Student: The target is a D-aspartate oxidase-like protein from notothenioid fish, possibly just one domain of it. Its site combines exposed strands with neighboring helices and loops.

Target sequence: VPVEQQRRWFKSSFDHLRLIAQSEDAPEAGIMLSSGWQIFRDVPEDKTPYWSDLVLGFRIMTEREMVRFPEHRFGQAFTTIKCECSRYLPWLEKR

Starting minibinder, 92 residues: GVRLDDDDHIIFESDNGFGFLVIFSDEDNPDKLAVVVIAEDPDDPNYVRVDVYLIVDGESTLVLDERVPANDPDVLAAIGEAMELAMYLVRQ

Predicted structure:
């Protein structure tokens, strides 16, 4: 699938949440930032995913971080979106 | 697959492609998280996978396993349905 098509899906689906997460409304809206890791048993041919510039804090995990995953060879760390539904749904209704 | 680290990090173990994930929670059900993953289909680049994992007390279960054609309407609809399911499940 072409990268630009995948980036468009990403933006269409998540940009509004990402913008809320970076705004003063984030605590009331329940939109938070959370750590995510993607780990691989084999080193991928392409080490940079199409979404790497659409998230915060994307980086390749260090050898020290990978010690915890002895069966895996490569990892990516990033900050993604966490949606607290008990805040988010009422917040949407007020808008 | 998706699992929770001992330090409460969300970990996606990738097979052969990159997946993006989004996390859903509900303070009324603090033992639950739902994770939506959007990834390329490992077997056919003309398809996209949209999966939902429900984590209950640290135990992860794949509760939606969808493979959709890689086009804007099908993929965007699948993502929207997965997010609705994730929000529904964490509120139960």
């Amino acid at each position: 699938v072409p990268v630009e098509q995948q980036r468009r899906w990403f933006k269409s689906s998540f940009d509004h949440l990402r913008l809320i997460a970076q705004s003063e409304d984030a605590p009331e809206a329940g939109i938070m930032l959370s750590s995510g890791w993607q780990i691989f048993r084999d080193v991928p041919e392409d080490k940079t995913p199409y979404w790497s510039d659409l998230v915060l804090g994307f980086r390749i995990m260090t050898e020290r971080e990978m010690v915890r995953f002895p069966e895996h060879r490569f990892g990516q760390a990033f900050t993604t979106i966490k949606c607290e539904c008990s805040r988010y749904l009422p917040w949407l209704e007020k808008r | 697959g998706v699992r929770l680290d001992d330090d409460d990090h969300i970990i996606f173990e990738s097979d052969n492609g990159f997946g993006f994930l989004v996390i859903f929670s509900d303070e009324d059900n603090p033992d639950k998280l739902a994770v939506v993953v959007i990834a390329e289909d490992p077997d056919d680049p003309n398809y996209v996978r949209v999966d939902v994992y429900l984590i209950v007390d640290g135990e992860s279960t794949l509760v939606l396993d969808e493979r959709v054609p890689a086009n804007d309407p099908d993929v965007l609809a699948a993502i929207g349905e997965a997010m609705e399911l994730a929000m529904y499940l964490v509120r139960q």

How do they fit together?

Tutor: Binder strands pair with target strands through backbone hydrogen bonds, while a binder helix lies against target helices. Every structure and every effect on binding here is a computer model's judgment, not a measurement.

Student: What happens with valine in place of Glu27 and lysine in place of Leu33 in the binder? Glu27 touches target Glu84, hydrogen-bonds to target Ser86 and forms a salt bridge with target Arg87. Leu33 grazes target Lys82.

Tutor: Predicted affinity is about the same, so the starting design remains the baseline. Val27 keeps only a backbone hydrogen bond to target Glu84, and Lys33 sits near the positive target Lys82. Relieving repulsion from target Glu84 may offset the lost bonds.

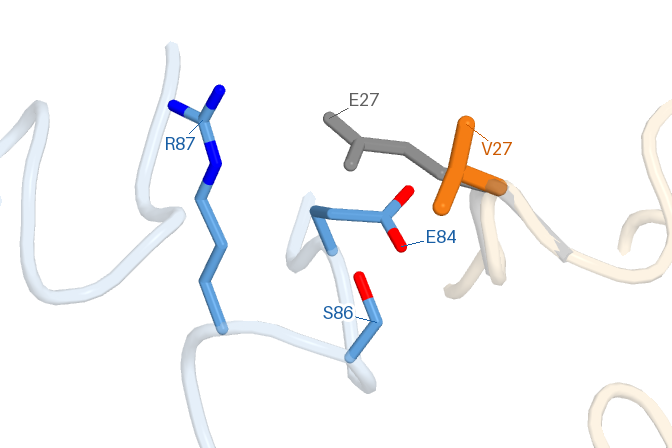
Valine (orange) in place of binder Glu27 (gray), with target Glu84, Ser86 and Arg87 (blue). Only one of the repeated predictions is pictured each time, with dashes for its possible hydrogen bonds; the text counts only contacts that most of the models share.

Student: And alanine in place of His9, with valine in place of Ile38? His9 rests on target Trp37, and Ile38 on target Phe14.

Tutor: The variant is predicted to bind about as well, and the baseline stays. Ala9 touches target Ser35 instead, while Val38 has no lasting contact. Neither original contact seems essential.

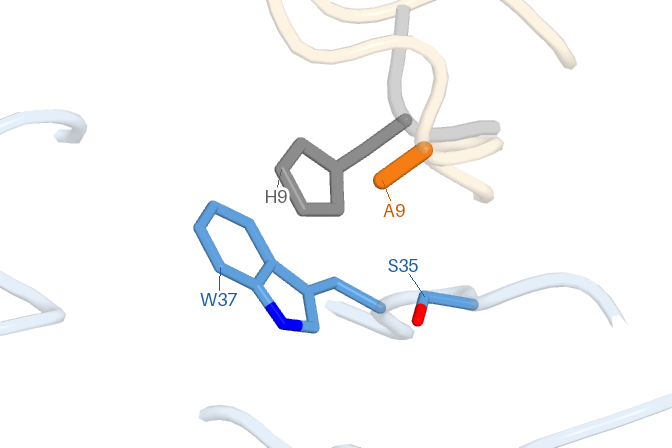
Alanine in place of binder His9, with target Ser35 and Trp37.

Student: What about leucine in place of Phe12 and aspartate in place of Glu27? Phe12 touches target Gln38 and pairs with the backbone of target Trp37 and Ile39. Glu27 meets target Glu84, Ser86 and Arg87.

Tutor: Predicted affinity hardly moves, so neither is kept. Leu12 preserves those contacts, probably because strand pairing needs no aromatic ring. The shorter Asp27 stays beside target Glu84 but loses the other two partners.

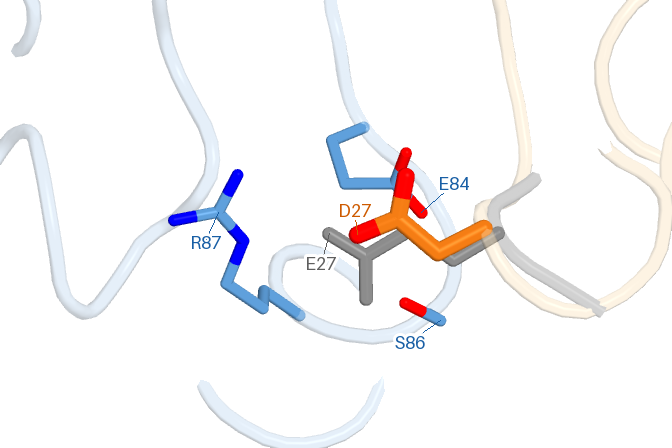
Aspartate in place of binder Glu27, with target Glu84, Ser86 and Arg87.

Student: Consider serine in place of Asp26 and alanine in place of Leu76. Asp26 lies against target Ser86 near target Glu84, and Leu76 against target Trp9 and Ser12.

Tutor: Predicted binding is similar, and the baseline holds. Ser26 only brushes its neighbors, and Ala76 loses steady contact. Less charge repulsion might balance less packing.

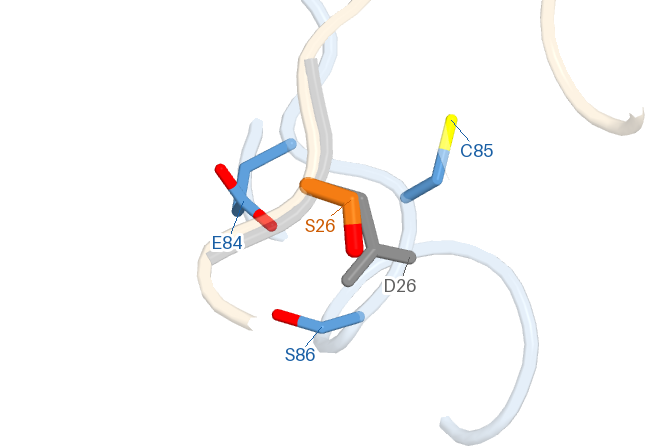
Serine in place of binder Asp26, with target Glu84, Cys85 and Ser86.

Student: How about asparagine in place of Gly19 and aspartate in place of Leu33? Gly19's backbone hydrogen-bonds to target Gln38, and Leu33 scarcely reaches target Lys82.

Tutor: Predicted affinity stays level, so both are dropped. Asn19 trades that bond for contact with target Tyr50, and Asp33 forms a salt bridge with target Lys82. Such bridges often add little because water competes for the charges.

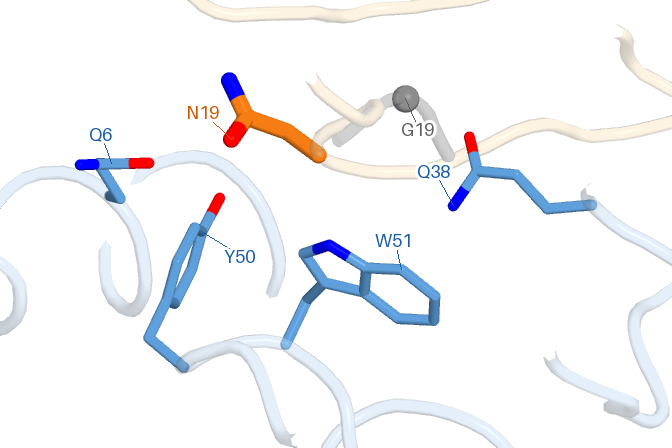
Asparagine in place of binder Gly19, with target Gln6, Gln38, Tyr50 and Trp51.

Student: And phenylalanine in place of His9, with valine in place of Ile11? Both old residues touch target Trp37, and Ile11 also meets target Ile39 and Phe69.

Tutor: This is predicted to bind much like the baseline, which stays. Phe9 still rests on target Trp37, while Val11 keeps only its other two partners. The patch apparently tolerates modest reshaping.

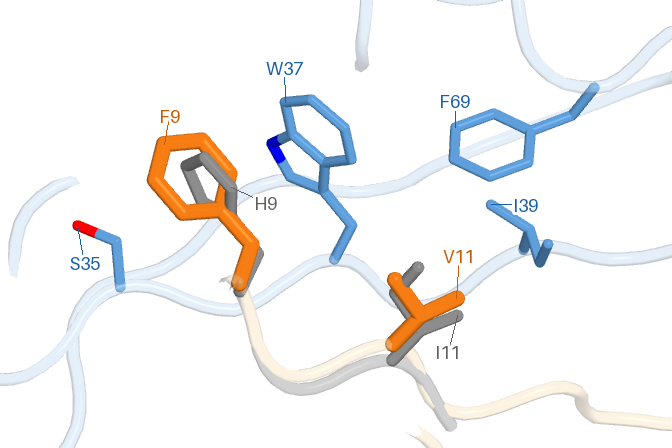
Phenylalanine in place of binder His9 and valine in place of Ile11, with target Trp37, Ile39 and Phe69.

Student: What about methionine in place of Glu13 and glycine in place of Glu27? Glu13 leans on target Ile39, and Glu27 engages target Glu84, Ser86 and Arg87.

Tutor: Predicted affinity is lower, so neither is kept. Met13 still touches target Ile39, and Gly27 retains only the backbone bond to target Glu84. Valine loses the same contacts without an evident penalty, so glycine's flexibility or the methionine may be responsible.

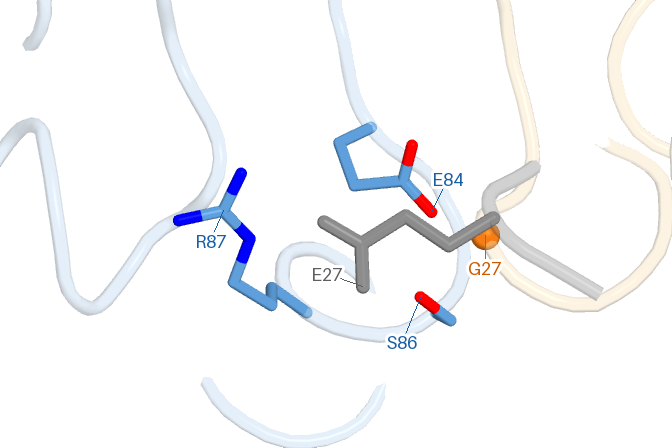
Glycine in place of binder Glu27, with target Glu84, Ser86 and Arg87.

Student: Take tyrosine in place of Phe18 and aspartate in place of Glu40. Phe18 nestles among the target's Phe40, Pro44, Asp46, Lys47, Pro49 and Gln76. Binder Glu40 hydrogen-bonds to target Gln6.

Tutor: Predicted affinity is essentially unchanged, leaving the baseline in place. Tyr18 adds hydrogen bonds to the backbone of target Asp46 and Lys47, while the shorter Asp40 hardly reaches target Gln6. Gain and loss may cancel.

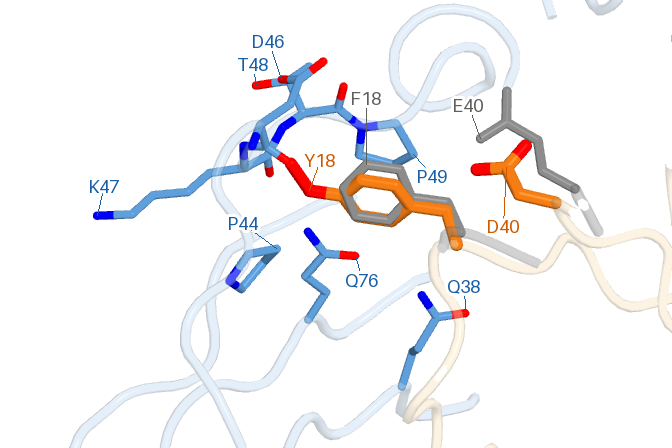
Tyrosine in place of binder Phe18 and aspartate in place of Glu40, with target Pro44, Asp46, Lys47 and Pro49.

Student: How about phenylalanine in place of Leu21 and glutamate in place of Val48? Leu21 contacts target Phe78 and Thr80, and Val48 contacts target Trp9.

Tutor: This variant is predicted to bind better, and both changes enter the baseline. Phe21 keeps leucine's contacts and also reaches target Gly36, while Glu48 still lies against target Trp9. Binder Phe20 gains contact with target Phe78. The larger ring plausibly fills space beside the glycine, though either change could contribute.

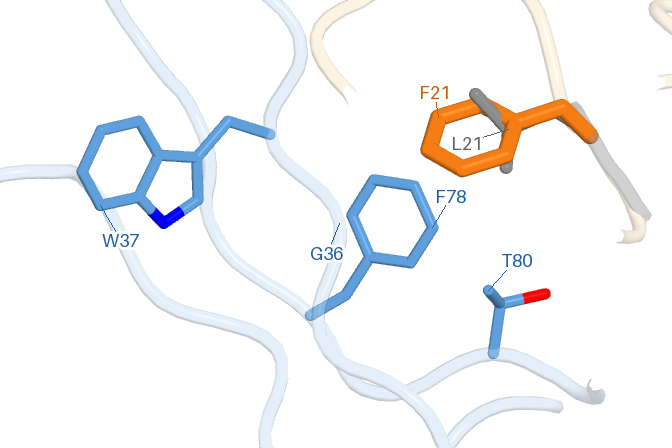
Phenylalanine in place of binder Leu21, with target Gly36, Trp37, Phe78 and Thr80.

Student: And tyrosine in place of Asp7, with leucine in place of Phe12? Asp7 forms a salt bridge with target Arg68, and Phe12 runs alongside target Trp37, Gln38 and Ile39.

Tutor: Predicted affinity is higher, so both are carried forward. Tyr7 lies against target Arg68, and Leu12 maintains the strand pairing. Aromatic rings suit arginine's flat charged group, and the earlier Leu12 variant is neutral. That hints at tyrosine as the cause without isolating it.

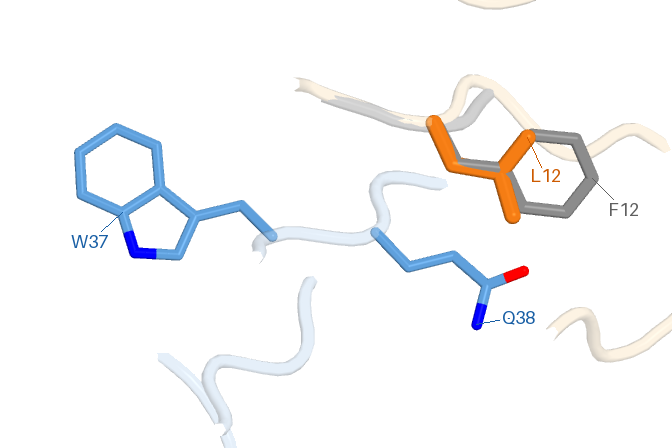
Leucine in place of binder Phe12, with target Trp37 and Gln38.

Student: What about leucine in place of Phe21 and leucine in place of Ile38? Phe21 touches target Gly36, Phe78 and Thr80, and Ile38 touches target Phe14.

Tutor: Predicted affinity is far lower, and the baseline stands. Leu21 gives up target Gly36, while Leu38 leaves target Phe14 and merely skims target Trp9 and Tyr50. Valine at 38 also loses its contact with no evident cost, so the missing ring at 21 or leucine's shape at 38 seems the likelier cause.

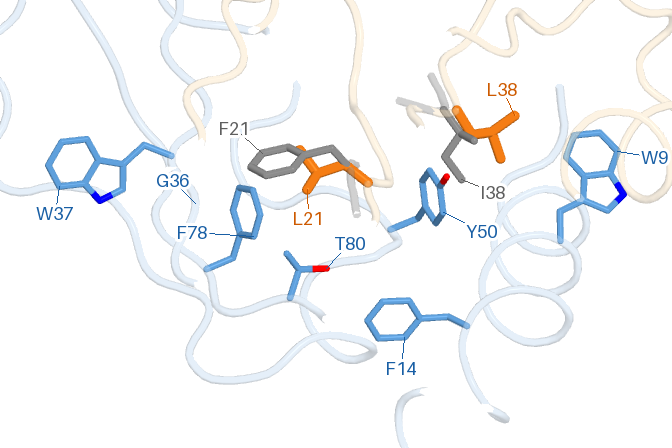
Leucine in place of both binder Phe21 and Ile38, with target Trp9, Phe14, Gly36, Tyr50 and Phe78.

Student: Consider isoleucine in place of Arg3 and leucine in place of Ser14. Arg3 grazes target Ile39, Phe69 and His72. Ser14 hydrogen-bonds to target Gln38, touches target Phe40 and pairs with target Ile39.

Tutor: The variant is predicted to bind worse and is set aside. Ile3 makes no stable contact. Leu14 keeps the packing and backbone pairing but has no hydroxyl to bond with target Gln38. That may explain the drop, though losing Arg3 could also matter.

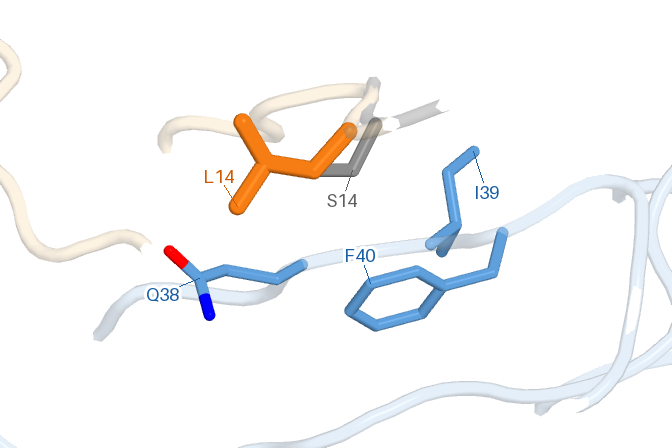
Leucine in place of binder Ser14, with target Gln38, Ile39 and Phe40.

Student: And asparagine in place of Glu40, with isoleucine in place of Val90? Glu40 hydrogen-bonds to target Gln6, and Val90 sits against target Cys85.

Tutor: It is predicted to bind much worse, so neither stays. Both new residues keep those contacts, but binder Asp26 and Glu27 lose interactions with target Ser86. Extra bulk at 90 might disturb that region, though the contacts don't explain so large a drop.

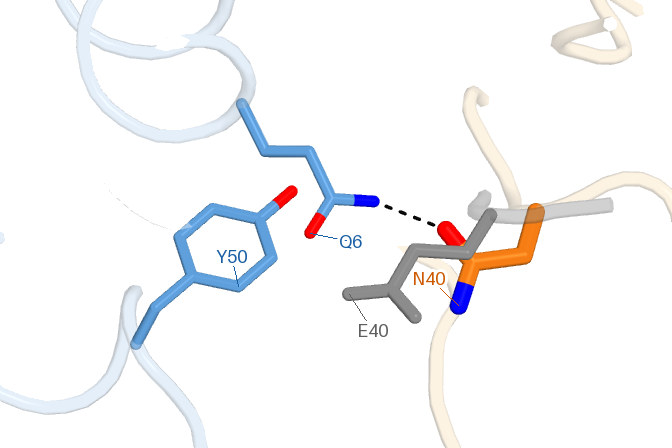
Asparagine in place of binder Glu40, with target Gln6 and Tyr50.

Student: What about glutamate in place of Arg3 and asparagine in place of Asp5? Arg3 lightly brushes target Ile39, Phe69 and His72, while Asp5 forms a salt bridge with target Arg68.

Tutor: Predicted affinity is lower, and the baseline holds. Glu3 has no steady partner, and the neutral Asn5 scarcely meets target Arg68. Losing the charge pair may outweigh new hydrogen bonds from binder His9 and Ile10 to target Ser35.

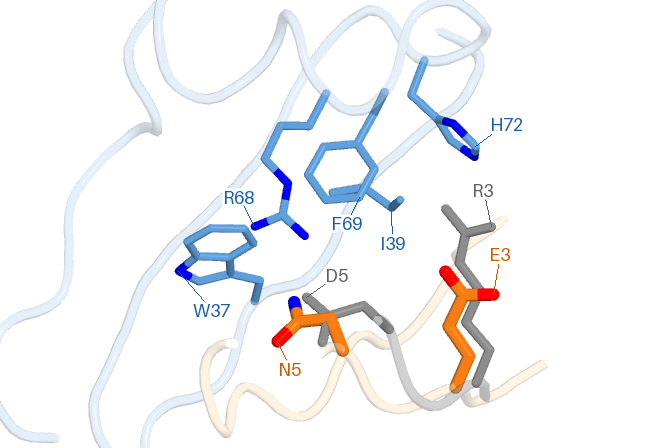
Glutamate in place of binder Arg3 and asparagine in place of Asp5, with target Ile39, Arg68, Phe69 and His72.

Student: Take phenylalanine in place of Asp5 and tyrosine in place of Phe20. Asp5 pairs with target Arg68, and Phe20 sits among the target's Phe10, Phe14, Trp51, Val55, Phe78 and Thr80.

Tutor: This is predicted to bind worse and is not kept. Phe5 exchanges the salt bridge for packing against target Trp37, Arg68 and Phe69. Tyr20 stays in its pocket and hydrogen-bonds to target Thr80. Either the lost charge or a hydroxyl in oily surroundings could be costly.

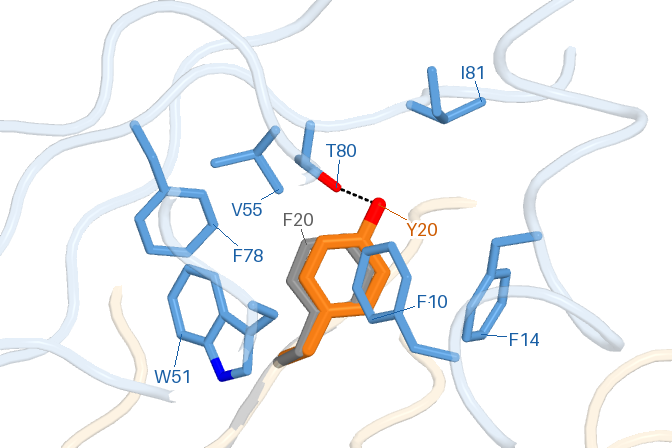
Tyrosine in place of binder Phe20, with target Phe10, Phe14, Trp51, Val55, Phe78 and Thr80.

Student: How about isoleucine in place of Asp5 and lysine in place of Ser25? Asp5 bridges to target Arg68. Ser25 hydrogen-bonds to target Glu84 and pairs with the backbone of target Cys83 and Cys85.

Tutor: Predicted affinity is much lower, so both are dropped. Ile5 touches target Phe69 instead. Lys25 keeps the pairing and forms a salt bridge with target Glu84, but also contacts the positive target Lys82. Binder Phe20 loses target Trp51. The long lysine may shift the fit, compounding the loss of Asp5's bridge.

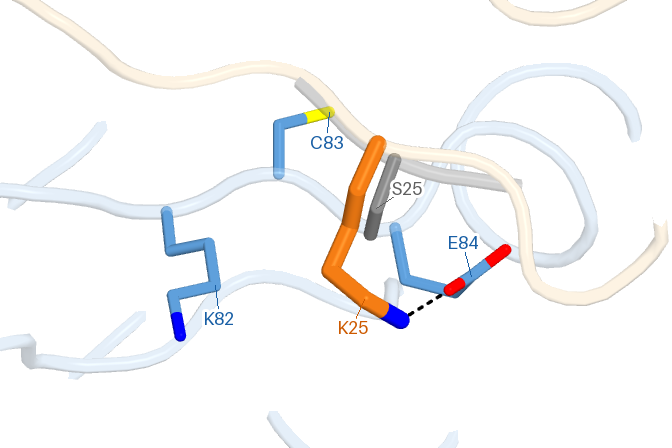
Lysine in place of binder Ser25, with target Lys82, Cys83 and Glu84.

Student: And asparagine in place of Asp5, with isoleucine in place of Val90? The old residues meet target Arg68 and Cys85, respectively.

Tutor: The variant is predicted to bind far worse, and the baseline stays. Asn5 only grazes target Trp37 and Arg68. Ile90 still touches target Cys85, but binder Asp26 again loses target Ser86. The missing bridge may contribute, and both Ile90 variants fall steeply, suggesting little spare room there, although that change never appears alone.

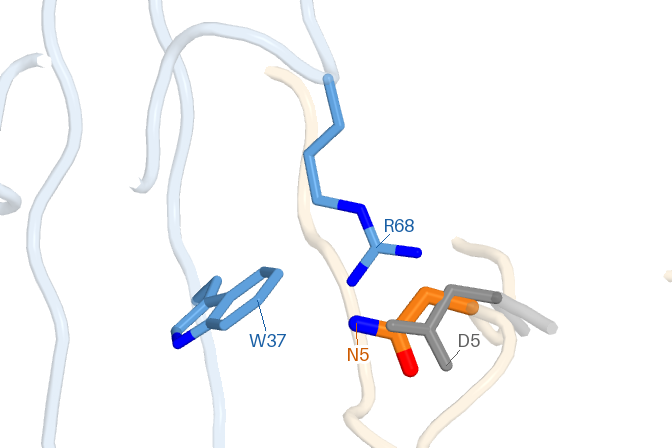
Asparagine in place of binder Asp5, with target Trp37 and Arg68.

Student: Which design comes out best overall?

Tutor: The one with tyrosine in place of Asp7, leucine in place of Phe12, phenylalanine in place of Leu21 and glutamate in place of Val48. Its predicted affinity is far higher than the starting design's, and its interface is modelled with confidence.

Final sequence: GVRLDDYDHIILESDNGFGFFVIFSDEDNPDKLAVVVIAEDPDDPNYERVDVYLIVDGESTLVLDERVPANDPDVLAAIGEAMELAMYLVRQ

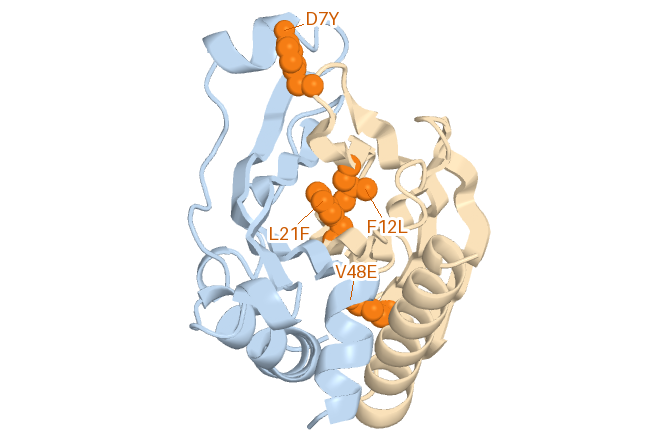
The final complex, with the target pale blue, the binder pale orange and the changed side chains as orange spheres.

Student: So what does this target want from a binder?

Tutor: The predictions favor backbone pairing on two fronts: binder positions 12 and 14 with target Trp37 and Ile39, and binder positions 23 and 25 with target Ile81, Cys83 and Cys85. Between them sit the binder's aromatic rings: phenylalanine or tyrosine at 18, Phe20 in the hydrophobic pocket, and Phe21 reaching target Gly36. The favored design also offers Asp5's charge and Tyr7's ring to target Arg68, small hydroxyl side chains at 14 and 25 to target Gln38 and Glu84, and Glu48 to target Trp9.

They argue against removing Asp5's charge, since every such variant is predicted to bind worse. Other binder changes to treat warily are extra bulk at 14, 25 or 90, tyrosine at 20, glycine at 27, leucine at 38 and asparagine at 40. Binder positions 9 and 33 look more forgiving. Because all the changes come in pairs, each single-position preference remains an inference.